User: The surface to be covered belongs to the sulfurtransferase-like selenium metabolism protein YedF from a Nitrospirota bacterium. It combines two helical stretches with strands and loops, and it offers greasy patches, aromatic rings and charges of both signs. The binder is a small helical protein of 94 residues.
Target: MDRGRKGARKIEGLMSDTKAKDMLLVFATDSIGKEEDIGKVLVKGFFETIKTTKEIPHTIFFMNAGVNLTTRNIEIVSLLKELQAMGVEIFSCGTCLKYYGLEAELKVGYRGTTNHIVEGMKDFAKTVWIG
Starting binder: NREDLLSEEQIRRFRRYFRRYGISAELLQDLVDYARSQGDAGRSYFRLRRAALAVAREAGAPEEEMAELIQDLNGRELFALFEYFAENPEELRQ

A model of the two together, with the target as the first chain:
């Protein structure tokens, strides 16, 4: 037996058996459309629908004004924590957090970079961009 | 080249974590073998991150601390780092 294949199978066996879609969701806004009240309602509805239908992406990456959703917006932070408990991996752009002065205010997920997004576009079967 | 990708600071931070929690060069070689088996996708940040967290869990090491260590690297740097330690087991001997 090839030792490389044995080691690879060992690691594969250790990894989570999540039912997440093979999808990277990049969320580059905190309001869908014009940053009006309806746009913020749509953001809430979007994440609530993902939660209730269990059509969860593998990873959600927040950037631009979207980093408000992982920091300042307590209601959305709560929804994202529920999604994280369902196995969704959550990231926020470090440069964007710095721009908004929110580096110390990240309440869900981890920091990431645009390099991570570009790599993810190659890795995931589907990349969806909102914003 | 791998050495151009890795800073001495990053090597030191990961060495400290791996030594503290007993993560072996053999286990890191298993991780590298997994990454290679997955083609180009296996060297992407998100695939490597999931595998690295699984390795930490298997070793009884804190996953949160691993996640914090790797969040500042891209997939190419992260793969190079795991490859470095897999190939240099003396780095992990106490």
């Amino acid at each position: 037996m090839d030792r490389g294949r044995k080691g690879a199978r060992k690691i594969e066996g250790l990894m989570s058996d999540t039912k997440a879609k093979d999808m990277l969701l990049v969320f580059a806004t905190d309001s869908i459309g014009k940053e009006e009240d309806i746009g913020k309602v749509l953001v809430k509805g979007f994440f609530e629908t993902i939660k209730t239908t269990k059509e969860i992406p593998h990873t959600i990456f927040f950037m631009n004004a979207g980093v408000n959703l992982t920091t300042r917006n307590i209601e959305i932070v709560s929804l994202l924590k529920e999604l994280q408990a369902m196995g969704v991996e959550i990231f926020s752009c470090g440069t964007c957090l710095k721009y908004y002065g929110l580096e110390a205010e990240l309440k869900v997920g981890y920091r990431g970079t645009t390099n991570h997004i570009v790599e993810g576009m190659k890795d995931f079967a589907k990349t969806v961009w909102i914003g | 080249n791998r050495e151009d990708l890795l800073s001495e600071e990053q090597i030191r931070r990961f060495r400290r974590y791996f030594r503290r929690y007993g993560i072996s060069a053999e286990l890191l070689q298993d991780l590298v073998d997994y990454a290679r088996s997955q083609g180009d996708a296996g060297r992407s940040y998100f695939r490597l991150r999931r595998a690295a967290l699984a390795v930490a869990r298997e070793a009884g090491a804190p996953e949160e601390e691993m996640a914090e260590l790797i969040q500042d690297l891209n997939g190419r740097e992260l793969f190079a780092l795991f490859e470095y330690f897999a190939e240099n087991p003396e780095e992990l001997r106490q």
How should I read the comparisons?

Expert: Every structure, contact and outcome here is computed by a model; none has been measured in a laboratory. Each design is compared with the parent, the best design so far, and its substitutions are kept only if it replaces that parent.

User: Start with Y45L + D33I + D72R. Positions 33 and 45 lie in helices 2 and 3, and 72 in a loop. What do the old residues do?

Expert: Binder Tyr45 packs on target Phe91 and His116, and its backbone hydrogen-bonds to target Glu119. Asp33 touches target Gly4, and Asp72 forms a salt bridge with target Arg111. The triple design is a poorer predicted binder, so the parent stays. Leu45 loses Phe91, Ile33 still meets Gly4, and Arg72 has no steady contact. Placing a positive charge near Arg111 probably hurts, but the three effects can't be separated.

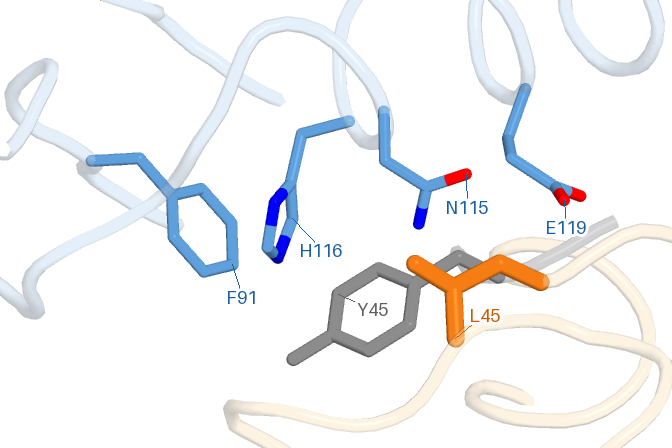
Y45L in close-up, with the old side chain gray, the new one orange, and target Phe91, Asn115, His116 and Glu119 blue. Each close-up shows one of several predicted models, with close polar atoms joined by dashes; some don't hold up in repeat predictions, and the text doesn't count them.

User: Now Y45Q + E68Q + D72E, again from the starting parent. Position 68 is in helix 4.

Expert: Tyr45 and Asp72 have the contacts just described, while binder Glu68 packs on target Tyr110. Predicted affinity decreases by a large margin, and the parent is unchanged. Gln45 hydrogen-bonds to His116 but loses Phe91, and neither Gln68 nor Glu72 keeps a steady contact. Swapping an aromatic ring for a polar chain is a likely part of the cost, though not an isolated one.

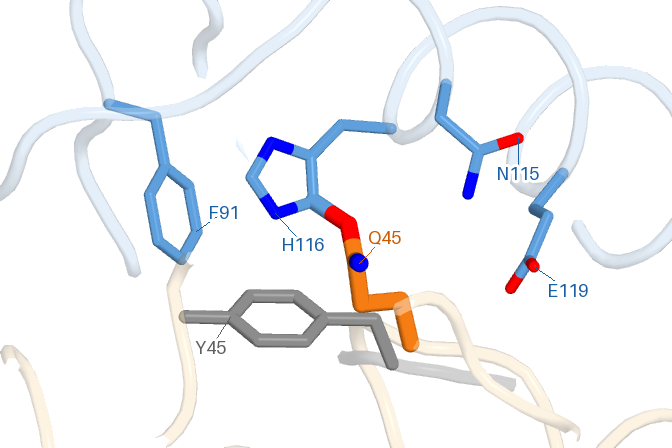
Y45Q in close-up, with target Phe91, Asn115, His116 and Glu119.

User: What about L31P + E64T + A67G? That is one position in helix 2 and two in helix 4.

Expert: Binder Leu31 sits at the margin of target Ile11, Glu64 at the margin of target Tyr110, and Ala67 packs on Tyr110. This design falls far behind the parent in the prediction and is dropped. Gly67 has a weaker contact with Tyr110, while positions 31 and 64 look much as before. Proline tends to disrupt a helix, which may matter more here than any lost contact.

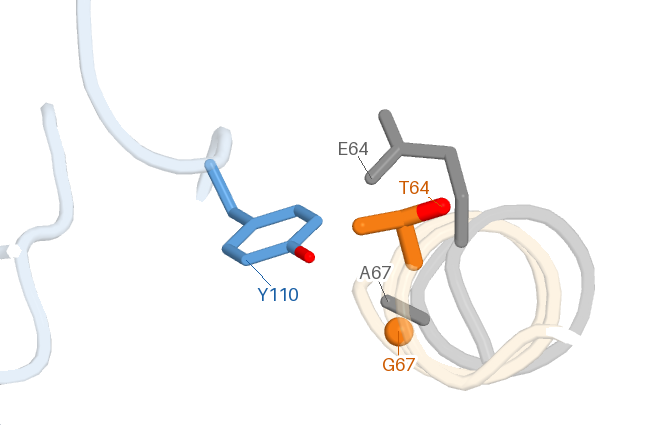
A67G and E64T in close-up, with target Tyr110.

User: Next is a single substitution in helix 3, F46N.

Expert: Binder Phe46 is a hub, packing on target Thr59, Phe91, His116, Gly120 and Phe124. With asparagine there, the complex is predicted to be destabilized, and Phe46 remains in the parent. Asn46 hydrogen-bonds to target Asp123 and still touches Phe124, but the other four contacts go. A small polar side chain probably can't replace the large ring in this greasy pocket.

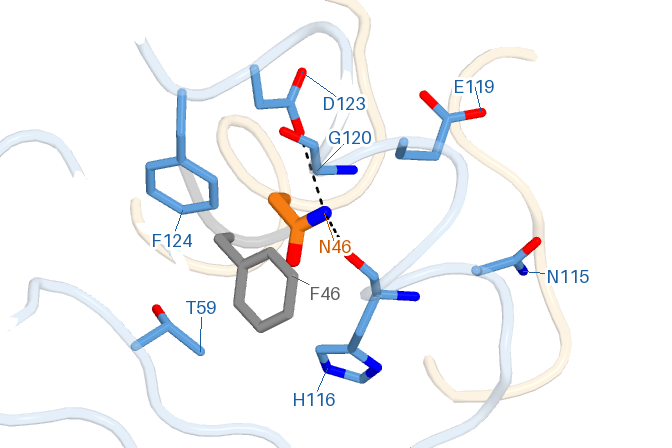
F46N in close-up, with target Thr59, Asn115, His116, Glu119, Gly120, Asp123 and Phe124.

User: And Y34R, in helix 2?

Expert: Binder Tyr34 packs on target Ala8, Ile11, Glu12 and Met15, along the target's first helix. Y34R is a much poorer predicted binder, so Tyr34 stays. Arg34 packs on Leu14 and Met15 instead, and nearby Asp30 and Asp33 lose contacts with that helix. A charged chain is likely a poor match for a largely nonpolar patch.

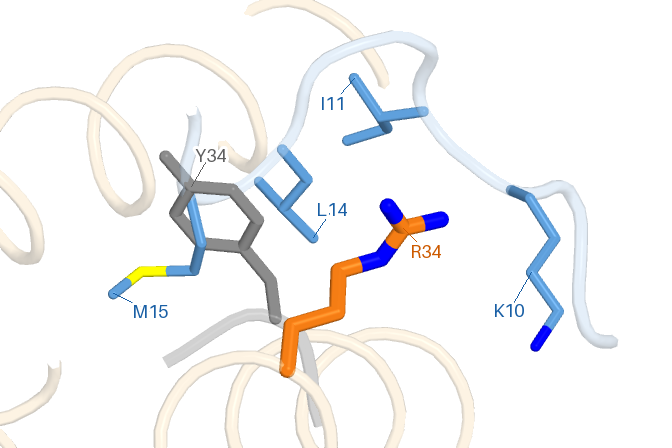
Y34R in close-up, the old binder laid onto the new pose, with target Lys10, Ile11, Leu14 and Met15.

User: Then E64Q alone, in helix 4.

Expert: Binder Glu64 is only marginally in reach of target Tyr110. Predicted affinity is essentially unchanged, and the parent keeps Glu64. Gln64 does gain a hydrogen bond to Tyr110 and packs on it, so the extra contact seems to be worth little at this spot.

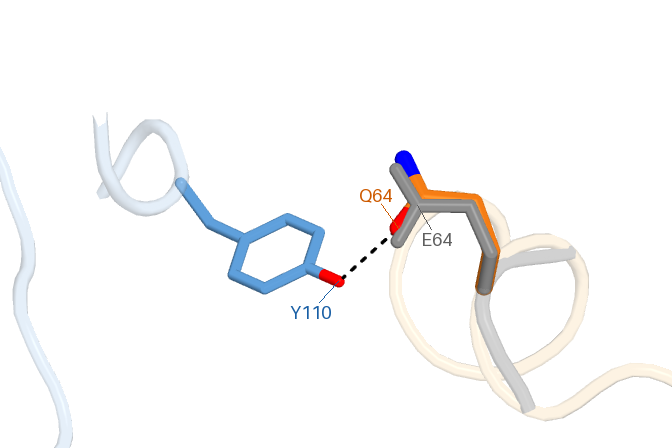
E64Q in close-up, with target Tyr110.

User: Back to position 45 with Y45F, on its own.

Expert: Tyr45 still has Phe91 and His116 against its ring and a backbone hydrogen bond to Glu119. Y45F comes out ahead in the prediction and becomes the new parent. Phe45 keeps every one of those contacts. The tyrosine hydroxyl had no hydrogen bond to the target in the model, so shedding that polar group may be the gain.

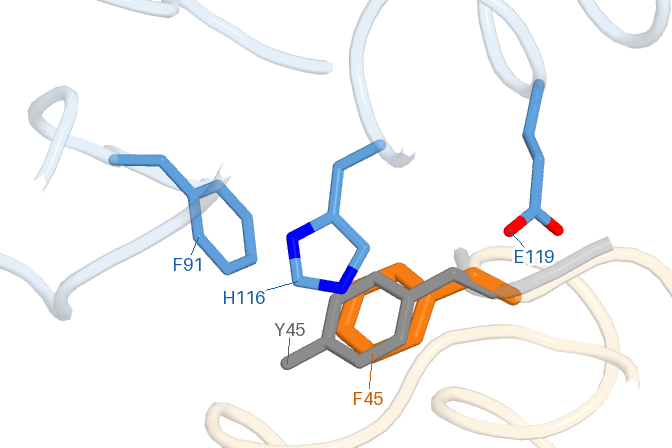
Y45F in close-up, with target Phe91, His116 and Glu119.

User: With Phe45 in place, try L27R + D30E + A67L.

Expert: In helix 2, binder Leu27 lies near target Lys10 and Ile11, while Asp30 packs on Gly7 and Ile11 and forms a salt bridge with Lys10. Ala67 packs on Tyr110. The combination is predicted to destabilize the complex strongly, and the parent holds. Arg27 packs on Ile11 and Leu67 on Tyr110, but Glu30 loses the salt bridge despite keeping its charge. The longer acid may fit less well, though the trio hides each share.

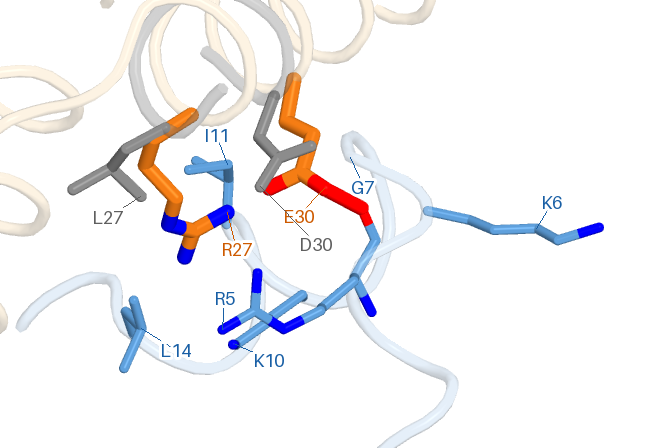
D30E and L27R in close-up, with target Arg5, Lys6, Gly7, Lys10, Ile11 and Leu14.

User: How about G75K, at helix 5?

Expert: Binder Gly75 offers a backbone hydrogen bond to target Glu119. The lysine design comes out behind, so glycine is retained. Lys75 packs on Glu119, an apparently suitable partner for its charge, but the backbone hydrogen bond disappears, as does neighboring Asn74's contact with target Asn115. Those losses probably outweigh the attraction.

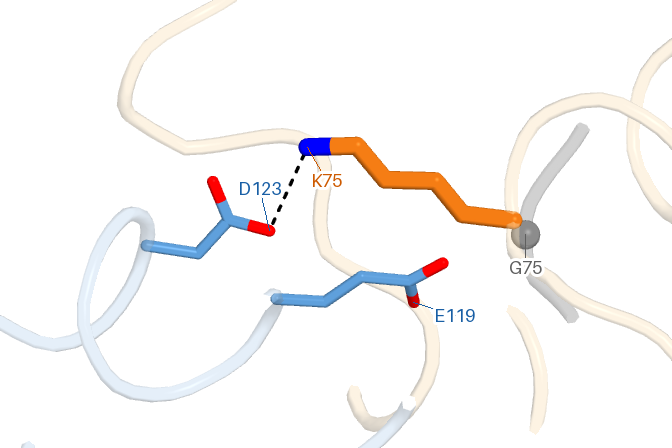
G75K in close-up, with target Glu119 and Asp123.

User: Now R49V + R50N + N74S, two positions in helix 3 and one in a loop.

Expert: Binder Arg49 forms a salt bridge with target Glu89 and packs on Phe91. Arg50 hydrogen-bonds to His58 and pairs with Asp123, and Asn74 packs on Asn115. The design is roughly level with the parent, which is kept. Val49 only grazes Phe91, Asn50 packs on Glu89, and Ser74 has little contact. The contacts don't explain why such losses cost so little.

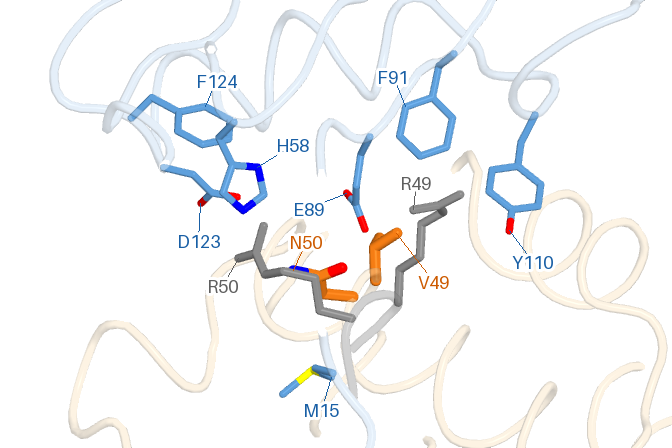
R50N and R49V in close-up, with target Met15, His58, Glu89, Phe91, Tyr110, Asp123 and Phe124.

User: Next, F46W + R47S + D72M.

Expert: Phe46 fills the pocket around Phe91 and His116, while binder Arg47 and Asp72 form salt bridges with target Asp123 and Arg111. This design is a better predicted binder, and all three substitutions join Phe45 in the parent. Trp46 keeps most of the pocket and hydrogen-bonds to the backbone of His116. Met72 packs on Arg111, Gly112 and Thr113, while Ser47 makes only slight contact. Larger nonpolar surfaces may repay the lost salt bridges, but the credit is shared.

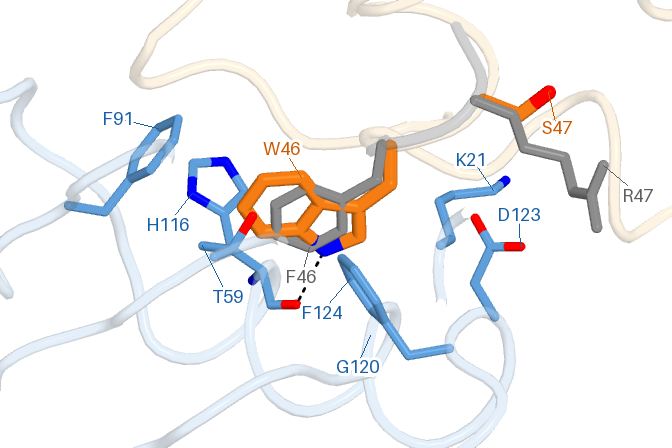
F46W and R47S in close-up, with target Lys21, Thr59, Phe91, His116, Gly120, Asp123 and Phe124.

User: From that parent, L31I + A54S + E64N?

Expert: Leu31 remains at the edge of Ile11, and binder Ala54, in helix 3, packs on target Leu14. Glu64 now hydrogen-bonds to Tyr110. Predicted affinity shows no clear change, and nothing is carried forward. Ile31 sits much as leucine did, Ser54 touches Leu14 and Met15, and Asn64 loses its hydrogen bond. These are modest changes in size and polarity, in keeping with the flat result.

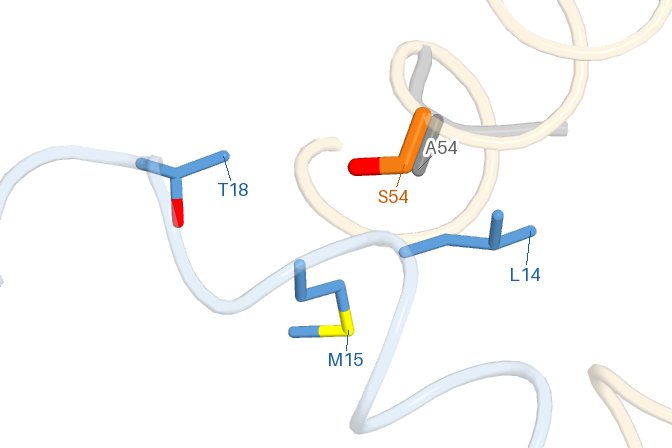
A54S in close-up, with target Leu14, Met15 and Thr18.

User: And S44T + A67G + E68R?

Expert: Binder Ser44, in a loop, hydrogen-bonds to target Asp123, while Ala67 and Glu68 both pack on Tyr110. The design is about equal to the parent and doesn't replace it. Thr44 keeps the hydrogen bond, Arg68 still packs on Tyr110, and Gly67 has a looser hold. Tyr110 apparently tolerates either charge beside it.

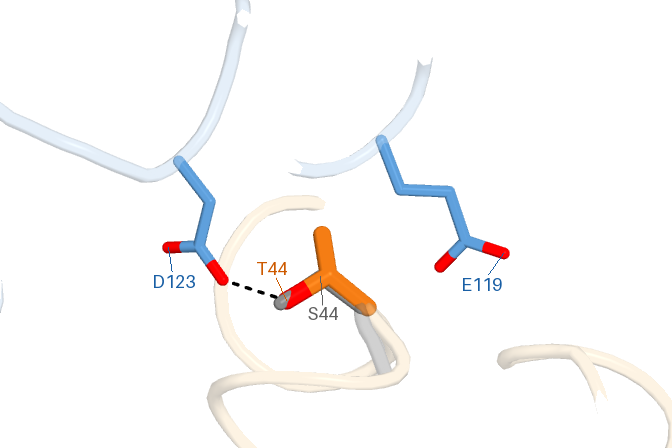
S44T, from the design with A67G and E68R, in close-up with target Glu119 and Asp123.

User: What does S44T do by itself?

Expert: The starting point is the same: Ser44 packs on Asp123 and hydrogen-bonds to it. Alone, the substitution again makes no clear difference, and serine stays. Threonine preserves both contacts, as expected from its shared hydroxyl group.

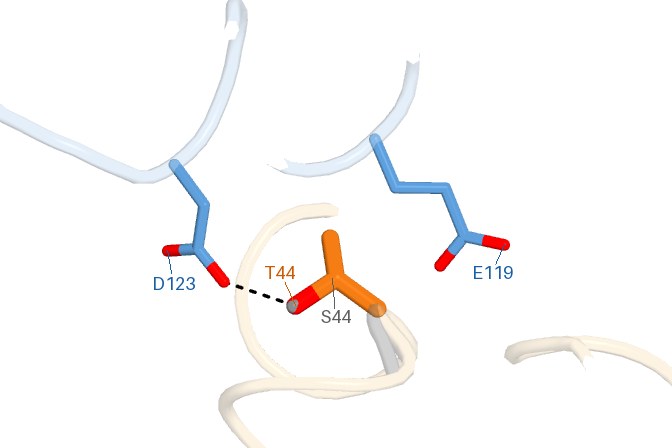
S44T as a single substitution in close-up, with target Glu119 and Asp123.

User: Now R49K + E64R + A67S.

Expert: Arg49 holds Glu89 and packs on Phe91, and Glu64 and Ala67 both contact Tyr110. Predicted affinity decreases sharply, leaving the parent as it was. Lys49 keeps the salt bridge but not Phe91, Arg64 barely reaches Tyr110, and Ser67 has no steady contact. Lost packing on the two aromatic residues may explain the drop, without showing which substitution matters most.

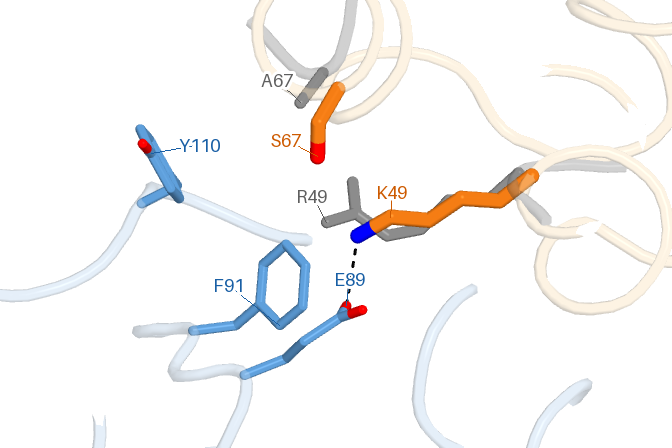
R49K and A67S in close-up, with target Glu89, Phe91 and Tyr110.

User: Return to helix 2 with D30Y + S37N, plus E64W in helix 4.

Expert: Asp30 has its salt bridge with Lys10 and packs on Gly7 and Ile11, binder Ser37 lies near target Ala8, and Glu64 hydrogen-bonds to Tyr110. The design is a poorer predicted binder and is set aside. Tyr30 packs on Gly7, Lys10 and Ile11, and Asn37 on Ala8, but Trp64 makes little of Tyr110. Losing the negative charge opposite Lys10 is one plausible cost among several.

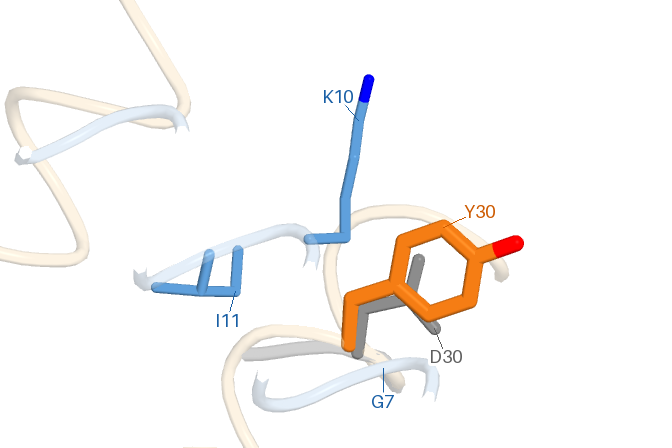
D30Y in close-up, with target Gly7, Lys10 and Ile11.

User: Does D30T, alone, tell us more?

Expert: It tests the same Asp30 contacts without other substitutions. D30T also comes out behind, so aspartate stays. Thr30 still packs on Gly7 and Ile11; what it lacks is the salt bridge with Lys10. That points to the charge as the useful feature.

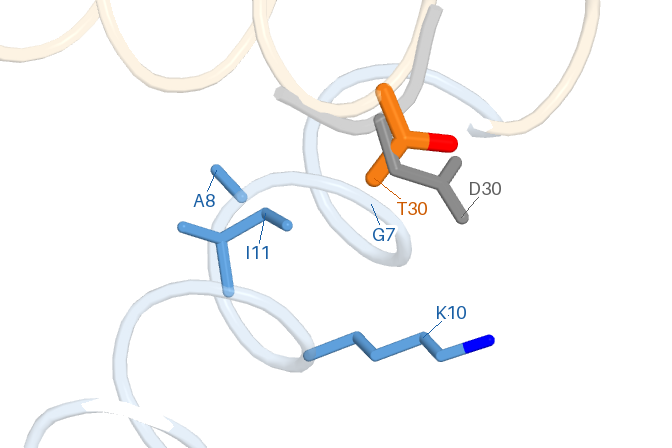
D30T in close-up, with target Gly7, Ala8, Lys10 and Ile11.

User: And Q71E, near the end of helix 4?

Expert: Binder Gln71 packs on Tyr110 and Arg111, its side chain hydrogen-bonds to the backbone of Arg111, and its own backbone hydrogen-bonds to His116. The predicted result is practically unchanged, and glutamine remains. Glu71 keeps all of this, while neighboring Leu73 loses a backbone hydrogen bond to His116. A negative charge near Arg111 might offset that loss.

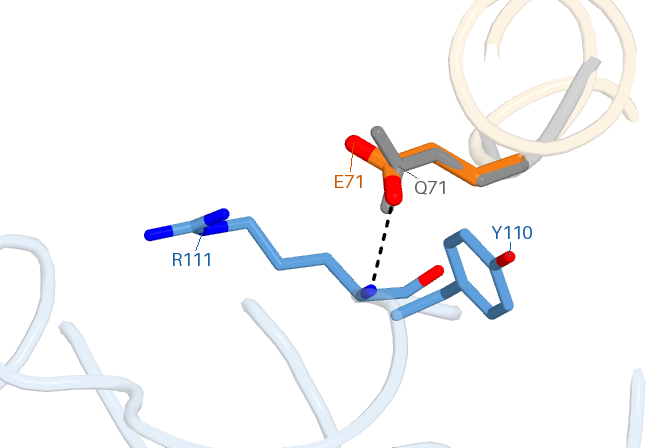
Q71E in close-up, with target Tyr110 and Arg111.

User: Next, R50Q + E58H + N74D.

Expert: In the current parent, Arg50 hydrogen-bonds to target Thr18 but crowds Lys21, a like charge. Binder Glu58 packs on Leu14, and Asn74 on Asn115. The triple design is predicted to stabilize the complex further, and it becomes the parent. Gln50 hydrogen-bonds to Lys21, His58 and the backbone of Lys19; binder His58 still packs on Leu14; Asp74 hydrogen-bonds to Asn115 despite nearby Glu119. Removing the repulsion at Lys21 probably helps, though no single substitution is isolated.

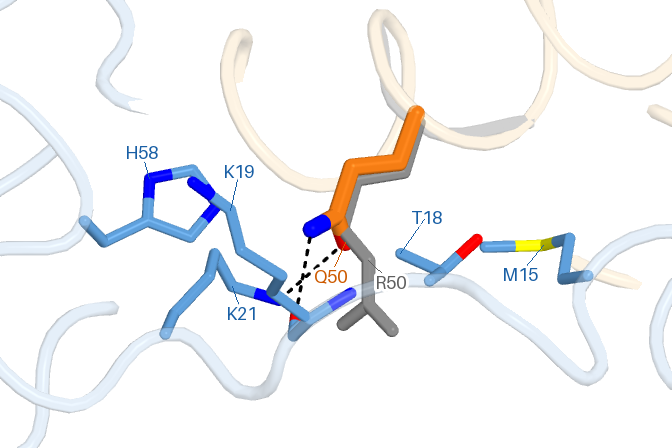
R50Q in close-up, with target Met15, Thr18, Lys19, Lys21 and His58.

User: If the series ends there, what is the overall best design?

Expert: It is that last parent, carrying Y45F + F46W + R47S + R50Q + E58H + D72M + N74D. It is a far better predicted binder than the starting design, although whether it binds in reality is unknown.
Final binder: NREDLLSEEQIRRFRRYFRRYGISAELLQDLVDYARSQGDAGRSFWSLRQAALAVARHAGAPEEEMAELIQMLDGRELFALFEYFAENPEELRQ

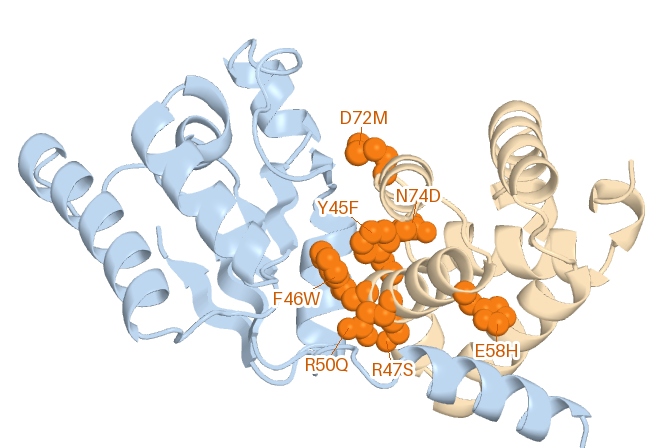
The whole final complex, target pale blue and binder pale orange, with side chains that differ from the start shown as orange spheres.

User: So what does this target want from a binder?

Expert: The predictions favor a large aromatic core in helix 3. Position 45 wants phenylalanine, against Phe91 and His116; leucine and glutamine appear only in poorer combinations. Position 46 wants a broad ring: asparagine alone is worse, while tryptophan belongs to an improved trio.

Against the target's first helix, they favor tyrosine at 34, not arginine, and aspartate at 30, facing Lys10. Threonine at 30 is worse alone, and glutamate and tyrosine fare badly in combinations.

Around the rim, glycine at 75 is preferred to lysine. Methionine at 72 and glutamine at 50 are promising, but each arrived with other substitutions. Arginine at 49 joins charge to packing, yet its importance is unsettled, since a trio with valine there held level. Positions 44, 64 and 71 tolerate the conservative single changes tried, and 67 gives mixed results in combinations.

What to avoid is polar or charged replacement of the central aromatics, loss of the acid facing Lys10, and, more tentatively, positive charge crowding Lys21 or Arg111. An added contact is no guarantee of a better prediction.